What does this site ask of a binder? The target is a bacterial DUF4258 domain-containing protein, and the binder is a nanobody, a single antibody domain that reaches its target mainly through three loops, CDR1 to CDR3. The chemical problem is a mixed surface: a strongly basic patch lies beside tyrosines, small greasy side chains and an acidic loop. A binder has to answer positive charge in one place and fill uncharged surface in another.

Every structure and every binding outcome here is computed; none has been measured at the bench.

The target sequence is: MINKYRQHAIKRMFERGITEFDIDLALSNGRVIEDYPNDYPLPSCLWLGYIGSRPIHIVFSDNHSFGERIIITVYEPNPTQWSEGFTTRVTS

The starting nanobody, and first incumbent, is: QVQLVESGGGLVQAGGSLRLSCAASGFTFDDYIEGWYRQAPGKEREFVAAIETVDGSTYYADSVKGRFTISRDNAKNTVYLQMNSLKPEDTAVYYCAVGGYEGGITSFENGYWGQGTQVTVSS

Backbone model:
Amino acid sequence: MINKYRQHAIKRMFERGITEFDIDLALSNGRVIEDYPNDYPLPSCLWLGYIGSRPIHIVFSDNHSFGERIIITVYEPNPTQWSEGFTTRVTS
Amino acid sequence: QVQLVESGGGLVQAGGSLRLSCAASGFTFDDYIEGWYRQAPGKEREFVAAIETVDGSTYYADSVKGRFTISRDNAKNTVYLQMNSLKPEDTAVYYCAVGGYEGGITSFENGYWGQGTQVTVSS
């Protein structure tokens, strides 16, 4: 599986100081916390992972036909929007 | 608040054309994906086309490739769907949608949606 990055993800990674190595690390030590089976062009999911102690959310789609993981966006979850260790959306 | 307002729907004969517009307001995001879904009576909502604001990349459902064109006017914050060579099976309510790639908006499904505009293609 090879990571491919949408331009939006590249822009956010640059803005937030997140490298491709950091993405690989965060994907090695986390789990899916939401599934989006009706997202397009391909189904996607929200992943919670970590860079050291820093929580990172990654939205990605797996394109199994080409052996590719498409990284759609990356951000550090805000505790005002996410609770329970950044797994659950805060409803206001 | 975020608002999406569709326009341009109507009745058209097969082979004809329509141009749908979606005016968006109230966003605080500088990058997002904006697109069109459609739903015919008794069917699930299906993807039609989308455009990314960051670089203008476009995506189309196979059923509309070569007939529909999505475009964006950044100055007006408006997305257009040019629909050519219309067929009766294109008859549906067309919805404008925005997926913002942050916070609570991580997919089209949890994004913002318009109220829809009817397109009817007669044979």
């Amino acid at each position: 599986m090879i990571n491919k990055y949408r331009q939006h993800a590249i822009k956010r990674m640059f803005e937030r100081g997140i490298t491709e190595f950091d993405i690989d690390l965060a994907l090695s030590n986390g789990r899916v916390i939401e599934d989006y089976p009706n997202d397009y062009p391909l189904p996607s999911c929200l992943w919670l992972g970590y860079i050291g102690s820093r929580p990172i959310h990654i939205v990605f789609s797996d394109n199994h036909s080409f052996g590719e993981r498409i990284i759609i966006t990356v951000y550090e979850p805000n505790p005002t929007q996410w609770s329970e260790g950044f797994t659950t959306r805060v409803t206001s | 608040q975020v608002q999406l307002v569709e326009s341009g729907g109507g009745l058209v004969q097969a082979g004809g054309s329509l141009r749908l517009s979606c005016a968006a307001s109230g966003f605080t995001f500088d990058d997002y994906i904006e697109g069109w879904y459609r739903q015919a009576p008794g069917k699930e909502r299906e993807f039609v086309a989308a455009i990314e604001t960051v670089d203008g990349s476009t995506y189309y459902a196979d059923s509309v490739k070569g007939r529909f064109t999505i475009s964006r006017d950044n100055a007006k914050n408006t997305v257009y769907l040019q629909m050519n060579s219309l067929k009766p099976e294109d008859t549906a309510v067309y919805y404008c949608a925005v997926g913002g790639y942050e916070g609570g908006i991580t997919s089209f499904e949890n994004g913002y949606w318009g109220q829809g505009t009817q397109v009817t293609v007669s044979s």

Where do the two meet? Residues are numbered along each chain as shown. In CDR1, binder Asp30 forms salt bridges with target Lys11 and Arg12, though it also sits near the like-charged Glu15, and Asp31 pairs with Lys11 and hydrogen-bonds to His8. In CDR2, Glu52 forms a salt bridge with target Arg6, and Tyr59 rests on Pro41. In CDR3, Tyr101 covers target His8, Ile72 and Thr73, while residues 102 to 109 run past target Tyr36, Asp39, Tyr75 and Arg89.

## Candidate 1: positions 100 and 110

What follows from two CDR3 mutations, threonine in place of Gly100 and glycine in place of Asn110?

Prediction: predicted affinity is higher, and this candidate becomes the incumbent. Thr100 only grazes target His8, where Gly100 had no steady contact; Asn110 had lightly touched Glu34, Tyr36 and Arg89, and Gly110 touches nothing steadily. The whole pose shifts. Binder Tyr59 gains a hydrogen bond to Arg6, and Tyr60 (through its backbone) and Asp62 gain bonds to Tyr40. Lost are Glu102's salt bridge with Arg12, Gly104's backbone bond to Arg89 and Thr106's bond to Tyr36. The gain may come from this resettling, but the two mutations cannot be separated.

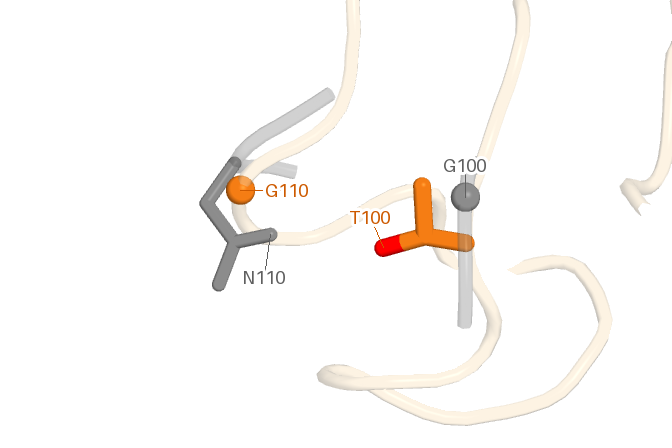
Glycine in place of Asn110 and threonine in place of Gly100, old side chains gray and new ones orange, with the old binder laid onto the new pose and no target residue near enough to draw. Dashes in these pictures mark polar contacts in a single prediction; the discussion ignores those that don't recur across predictions.

## Candidate 2: position 54

How does the CDR2 loop respond to asparagine in place of Val54?

Prediction: predicted affinity is much higher, so the mutation is kept in a new incumbent. Val54 had rested on target Gln7 and His8, whereas Asn54 makes no steady contact. Ser107 gains a hydrogen bond to Asp39, but the three bonds gained by Tyr59, Tyr60 and Asp62 in the previous candidate disappear. The contacts do not explain so large a gain; perhaps a polar side chain is simply more at ease there than a greasy one.

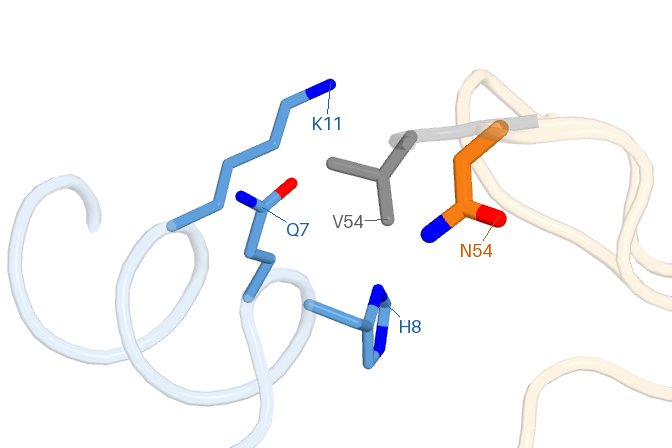
Asparagine in place of Val54, with target Gln7, His8 and Lys11.

## Candidate 3: positions 101 and 109

Can CDR3 take tryptophan in place of Tyr101 together with aspartate in place of Glu109?

Prediction: predicted affinity is far lower, and the incumbent stays. In the incumbent, Tyr101 lies against target His8, Ile72 and Thr73, and Glu109 against Tyr36 and Arg89. With both mutations the model finds no placement it can trust, so the new contacts cannot be read. Tryptophan's extra bulk may not fit, though the shorter Asp109 could share the blame.

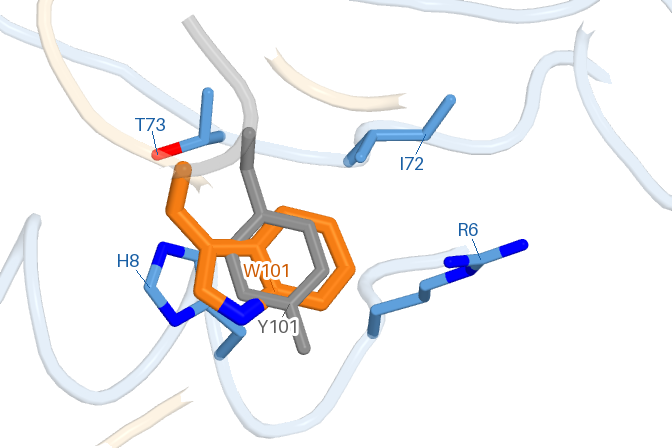
Tryptophan in place of Tyr101, with target Arg6, His8, Ile72 and Thr73.

## Candidate 4: positions 30 and 104

What if CDR1 carries glutamine in place of Asp30 while CDR3 carries tryptophan in place of Gly104?

Prediction: far lower predicted affinity; the incumbent is unchanged. Asp30 had held salt bridges with target Lys11 and Arg12, which an uncharged glutamine cannot form. Gly104 had brushed Tyr36, Asp39, Ser44 and Val59, and tryptophan brings much more bulk there. No reliable pose emerges, and the pair leaves open which mutation does the harm.

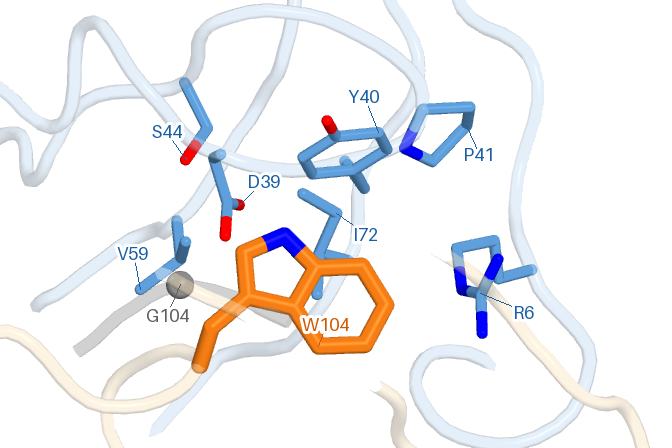
Tryptophan in place of Gly104, laid onto the earlier design's pose, with target Arg6, Asp39, Tyr40, Pro41, Ser44, Val59 and Ile72.

## Candidate 5: positions 101 and 110

Does a greasy but non-aromatic residue serve at 101, with isoleucine in place of Tyr101 and valine in place of Gly110?

Prediction: predicted affinity is again far lower than the incumbent's, which is retained. Tyr101 had covered His8, Ile72 and Thr73 on the target; Gly110 had only skimmed Arg89. The binder's position can no longer be assigned with confidence. Losing the aromatic ring is a plausible cause, but Val110 arrives with it.

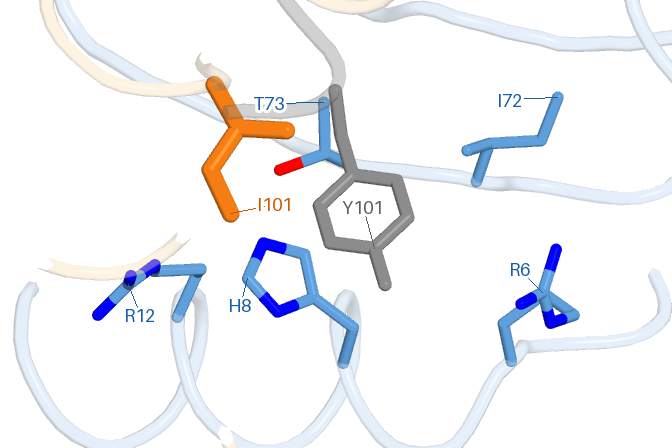
Isoleucine in place of Tyr101, with target Arg6, His8, Arg12, Ile72 and Thr73.

## Candidate 6: positions 102 and 110

What comes of isoleucine in place of Glu102 and aspartate in place of Gly110, both in CDR3?

Prediction: predicted affinity is far lower, and neither mutation is carried forward. Glu102 had lain against target Tyr75 and made a backbone hydrogen bond to Arg89, while Gly110 had little contact beyond a light touch on Arg89. The modelled complex loses a dependable arrangement. These contacts alone do not show which mutation matters.

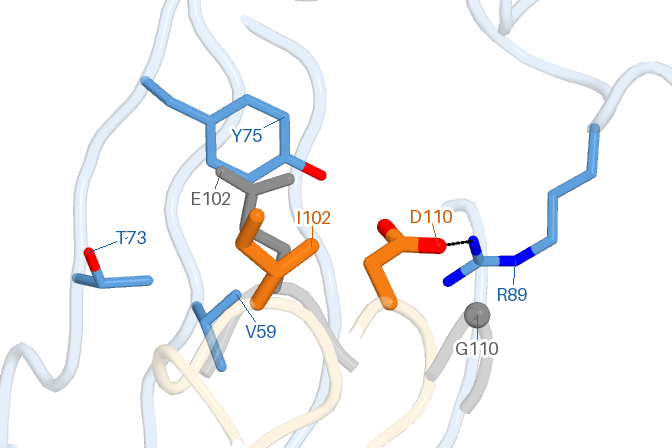
Isoleucine in place of Glu102 and aspartate in place of Gly110, with target Val59, Thr73, Tyr75 and Arg89.

## Candidate 7: position 100

Is there anything to gain in CDR3 from leucine in place of Thr100?

Prediction: predicted affinity is essentially unchanged, and the incumbent stays. Leu100 grazes target His8 just as Thr100 did. Asp31's salt bridge with Lys11 drops out of the modelled contacts, yet without a visible penalty. With so little contact at position 100, its polarity probably matters little.

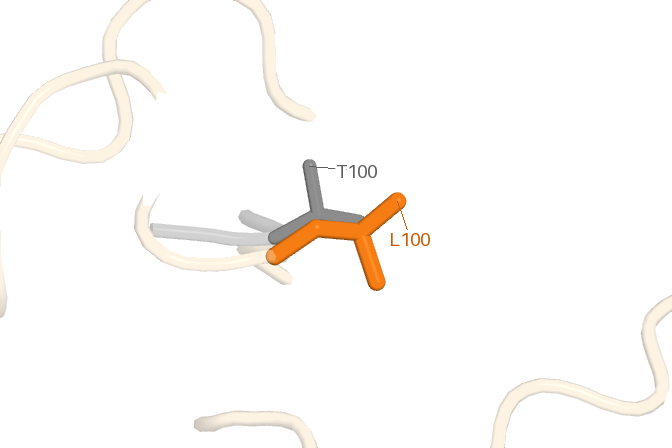
Leucine in place of Thr100, with no target residue near enough to draw.

## Candidate 8: positions 59 and 105

How do CDR2 and CDR3 fare with aspartate in place of Tyr59 and asparagine in place of Ile105?

Prediction: far lower predicted affinity, so the incumbent holds. Tyr59 had rested on target Tyr40 and Pro41. Ile105 had covered Arg6 and Ile72 and made a backbone hydrogen bond to Asp39. The mutant complex has no trustworthy pose. Both mutations swap a bulky side chain for a smaller, more polar one, which probably costs packing, but their shares are unknown.

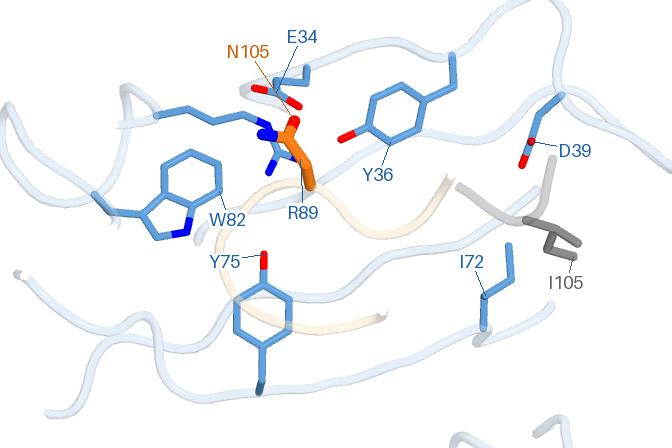
Asparagine in place of Ile105, laid onto the earlier design's pose, with target Glu34, Tyr36, Asp39, Ile72, Tyr75, Trp82 and Arg89.

## Candidate 9: positions 109 and 110

What happens late in CDR3 with arginine in place of Glu109 and threonine in place of Gly110?

Prediction: predicted affinity is lower, though not drastically, and the incumbent remains. Arg109 still lies against target Tyr36 and Arg89, but now brings like charge close to Arg89. Thr110 merely skims Arg89, as Gly110 did. Glu102's backbone bond to Arg89 and Ser107's hydrogen bond to Asp39 are lost. Charge repulsion may contribute, but the mutations were tested only together.

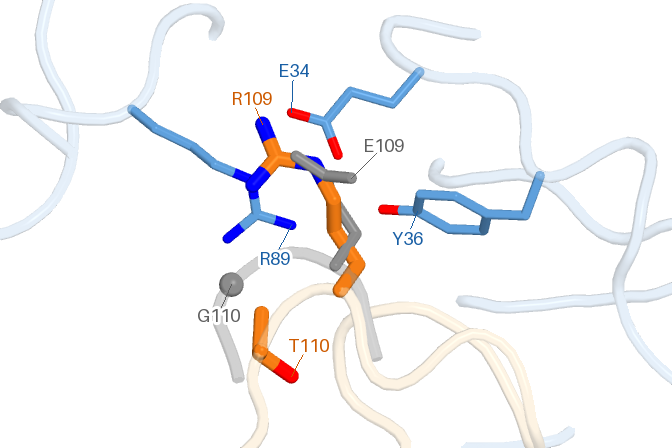
Arginine in place of Glu109 and threonine in place of Gly110, with target Glu34, Tyr36 and Arg89.

## Candidate 10: positions 101 and 103

Can CDR3 work with threonine in place of Tyr101 and leucine in place of Gly103?

Prediction: the incumbent survives, because predicted affinity is far lower. Tyr101 had spread over target His8, Ile72 and Thr73, and Gly103 had lightly met Tyr36 and Arg89. No settled pose is predicted for the mutant. Threonine is too small to replace tyrosine's coverage, a likely cost, while Leu103 adds bulk whose effect is not isolated.

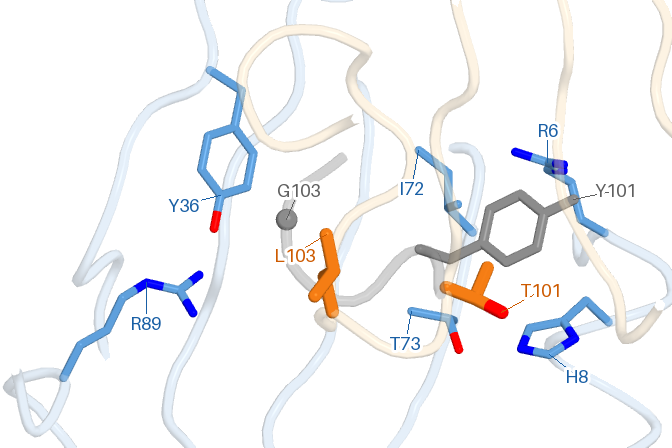
Threonine in place of Tyr101 and leucine in place of Gly103, with target Arg6, His8, Tyr36, Ile72, Thr73 and Arg89.

## Candidate 11: positions 104 and 107

What do methionine in place of Gly104 and histidine in place of Ser107 do to the middle of CDR3?

Prediction: predicted affinity is far lower; the incumbent is kept. Gly104 had touched target Tyr36, Asp39, Ser44 and Val59 only lightly. Ser107 had lain against Tyr36 and bonded to Asp39 through both backbone and side chain. The model cannot place the mutant confidently. Both new side chains are larger, so crowding is a reasonable suspicion, not a demonstrated cause.

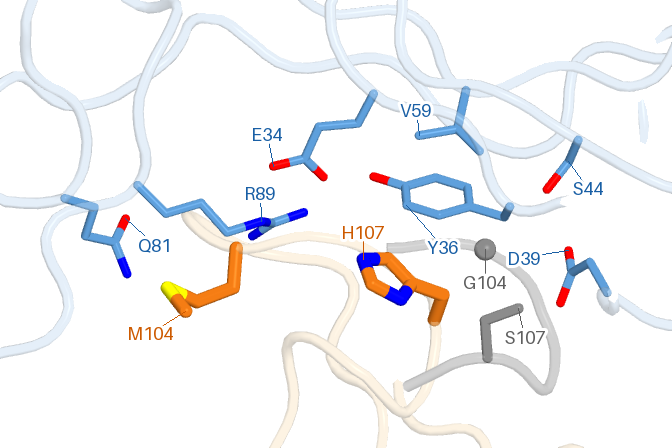
Histidine in place of Ser107 and methionine in place of Gly104, laid onto the earlier design's pose, with target Glu34, Tyr36, Asp39, Ser44, Val59, Gln81 and Arg89.

## Candidate 12: position 103

Would a modest side chain suit CDR3 here, with threonine in place of Gly103?

Prediction: predicted affinity is lower, and the incumbent stands. Thr103 makes fuller contact with target Tyr36 than Gly103 did, Tyr60 gains a backbone bond to Tyr40, and Ser107 now lies against Asp39. In exchange, Glu102's backbone bond to Arg89 and Ser107's hydrogen bond to Asp39 vanish. The added side chain may disturb these neighbors, making its own extra contact a poor trade.

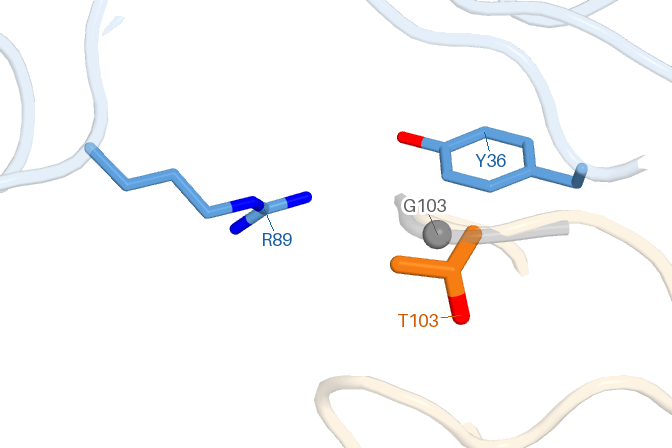
Threonine in place of Gly103, with target Tyr36 and Arg89.

## Candidate 13: position 52

How much does charge matter in CDR2, with arginine in place of Glu52?

Prediction: far lower predicted affinity, with the incumbent unchanged. Glu52 had formed a salt bridge with target Arg6. Arginine reverses the charge, so attraction would probably become repulsion, and no confident placement survives. Here a single mutation accounts for the whole drop.

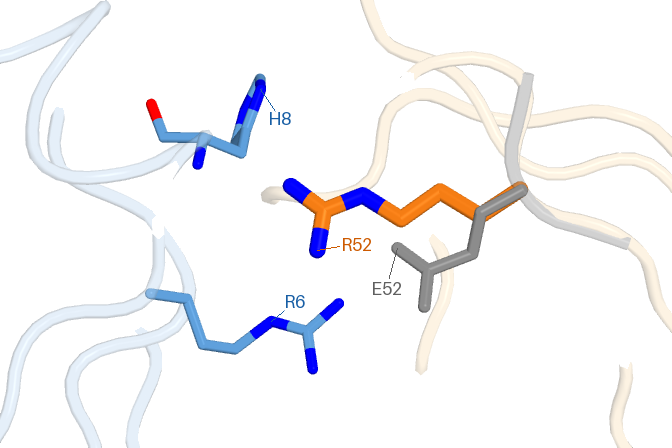
Arginine in place of Glu52, laid onto the earlier design's pose, with target Arg6 and His8.

## Candidate 14: positions 31 and 59

What if CDR1 takes tyrosine in place of Asp31 and CDR2 takes aspartate in place of Tyr59?

Prediction: predicted affinity is far lower, leaving the incumbent in place. Asp31 had contacted and hydrogen-bonded to target His8 and formed a salt bridge with Lys11; Tyr59 had rested on Tyr40 and Pro41. The prediction offers no firm pose for the mutant. Tyrosine cannot replace the lost negative charge, a likely cost, but Asp59 is present too.

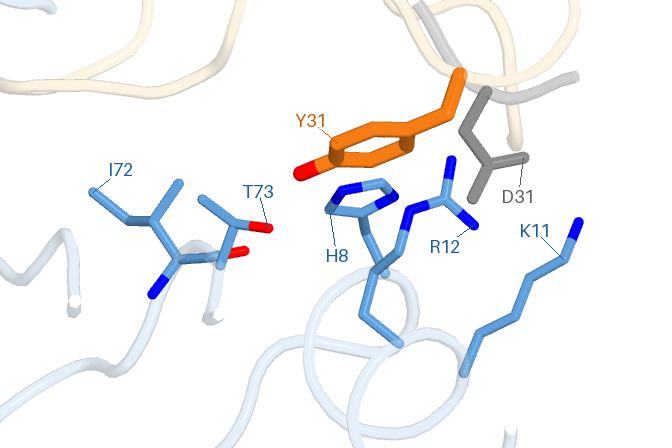
Tyrosine in place of Asp31, laid onto the earlier design's pose, with target His8, Lys11, Arg12, Ile72 and Thr73.

## Candidate 15: position 102

What does CDR3 reveal when isoleucine in place of Glu102 stands alone?

Prediction: predicted affinity is far lower, and the incumbent persists. Glu102 had contacted target Tyr75 and bonded to Arg89 through its backbone. The mutant has no reliable pose. This mutation is therefore enough to cause a large predicted loss without any change at 110. Removing negative charge may matter, but the incumbent's contacts show no salt bridge here to prove it.

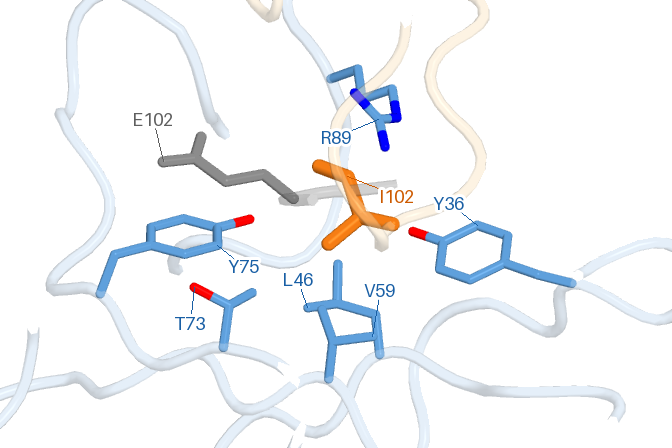
Isoleucine in place of Glu102, with target Tyr36, Leu46, Val59, Thr73, Tyr75 and Arg89.

## Candidate 16: positions 105 and 107

Does CDR3 accept arginine in place of Ile105 and phenylalanine in place of Ser107?

Prediction: far lower predicted affinity; the incumbent continues. Ile105 had covered target Arg6 and Ile72, with a backbone bond to Asp39, and Ser107 had met Tyr36 and bonded to Asp39. The new complex cannot be modelled with confidence. Arg105 would bring positive charge toward Arg6, a plausible problem, while Phe107 also removes a hydrogen-bonding side chain.

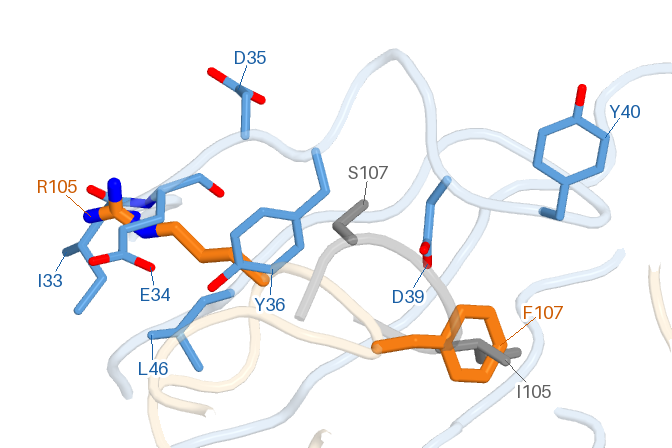
Phenylalanine in place of Ser107 and arginine in place of Ile105, laid onto the earlier design's pose, with target Ile33, Glu34, Asp35, Tyr36, Asp39, Tyr40 and Leu46.

## Candidate 17: positions 31 and 101

Is keeping the charge enough, with glutamate in place of Asp31 in CDR1 and asparagine in place of Tyr101 in CDR3?

Prediction: predicted affinity is far lower, and the incumbent is retained. The pose shifts: Glu31 has no steady target contact, and Asn101 only brushes Tyr75. Asp30 loses its salt bridges with Lys11 and Arg12. New ones, from Glu52 to Arg12 and Asp55 to Lys11, do not compensate, nor does Ala61's contact with Tyr40. Asparagine's smaller, non-aromatic side chain probably contributes, but the cause remains shared.

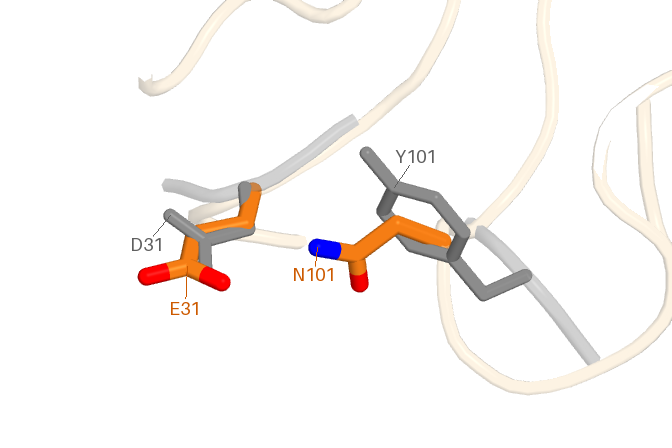
Asparagine in place of Tyr101 and glutamate in place of Asp31, with the old binder laid onto the new pose and no target residue near enough to draw.

## Candidate 18: positions 34 and 109

What follows from methionine in place of Glu34 in CDR1 and lysine in place of Glu109 in CDR3?

Prediction: predicted affinity is higher, and this candidate becomes the incumbent. Position 34 has no steady target contact before or after. Lys109 lies against target Tyr36 and Arg89, just as Glu109 did. The contacts therefore do not explain the gain, and the two mutations cannot be credited separately.

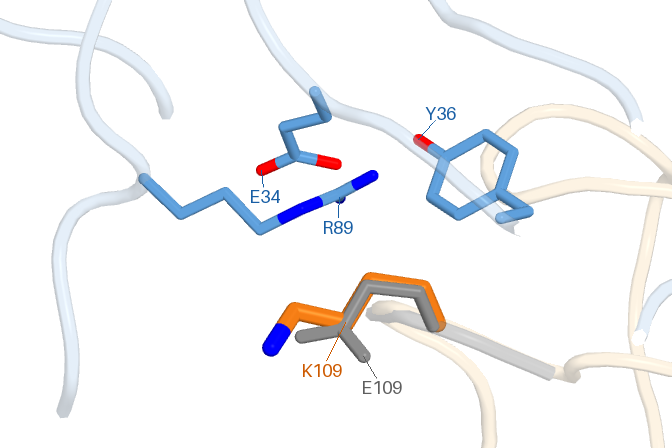
Lysine in place of Glu109, with target Glu34, Tyr36 and Arg89.

## The overall best

Which design finishes ahead? It is candidate 18, with predicted affinity far higher than the starting nanobody's. It carries Met34, Asn54, Thr100, Lys109 and Gly110.

The final sequence is: QVQLVESGGGLVQAGGSLRLSCAASGFTFDDYIMGWYRQAPGKEREFVAAIETNDGSTYYADSVKGRFTISRDNAKNTVYLQMNSLKPEDTAVYYCAVGTYEGGITSFKGGYWGQGTQVTVSS

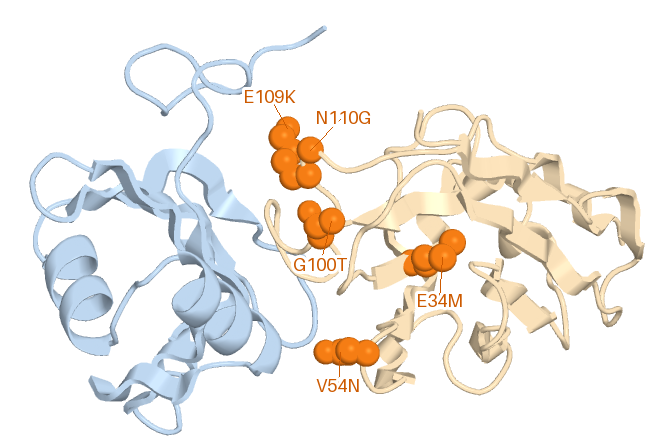
The whole final complex, target pale blue and binder pale orange, with side chains that differ from the start as orange spheres.

## What this target wants

Which positions carry the interface? The predictions favor acidic side chains facing the target's basic patch: Asp30 and Asp31 toward His8, Lys11 and Arg12, and Glu52 toward Arg6. The evidence is clearest at 52, where charge reversal alone is ruinous; changes at 30 and 31 always came with another mutation.

What should fill the uncharged surface? The predictions favor tyrosine at 101, over His8, Ile72 and Thr73. Tryptophan, isoleucine, threonine and asparagine all accompany large losses, though always in pairs. Tyr59 against Tyr40 and Pro41, and Ile105 against Arg6 and Ile72, also look worth keeping, with the same caution.

What does the rest of CDR3 need? Glu102 should stay, since isoleucine alone is enough for a large predicted loss. Small residues are favored at 103, 104 and 107: threonine at 103 is harmful alone, while the evidence at 104 and 107 comes only from pairs. Ser107 also supplies bonds to Asp39.

Where is there freedom? Position 100 accepts threonine or leucine equally. Asn54 is strongly favored over valine despite losing contact. Lys109 and Met34 are favored together, whereas Arg109 falls in a weaker pair, so positive charge at 109 is not a rule in itself. Gly110 is the cautious choice, because every replacement tried for it sits in a losing pair.

What should be avoided? Above all, positive charge facing Arg6, and the assumption that more contact always means higher predicted affinity.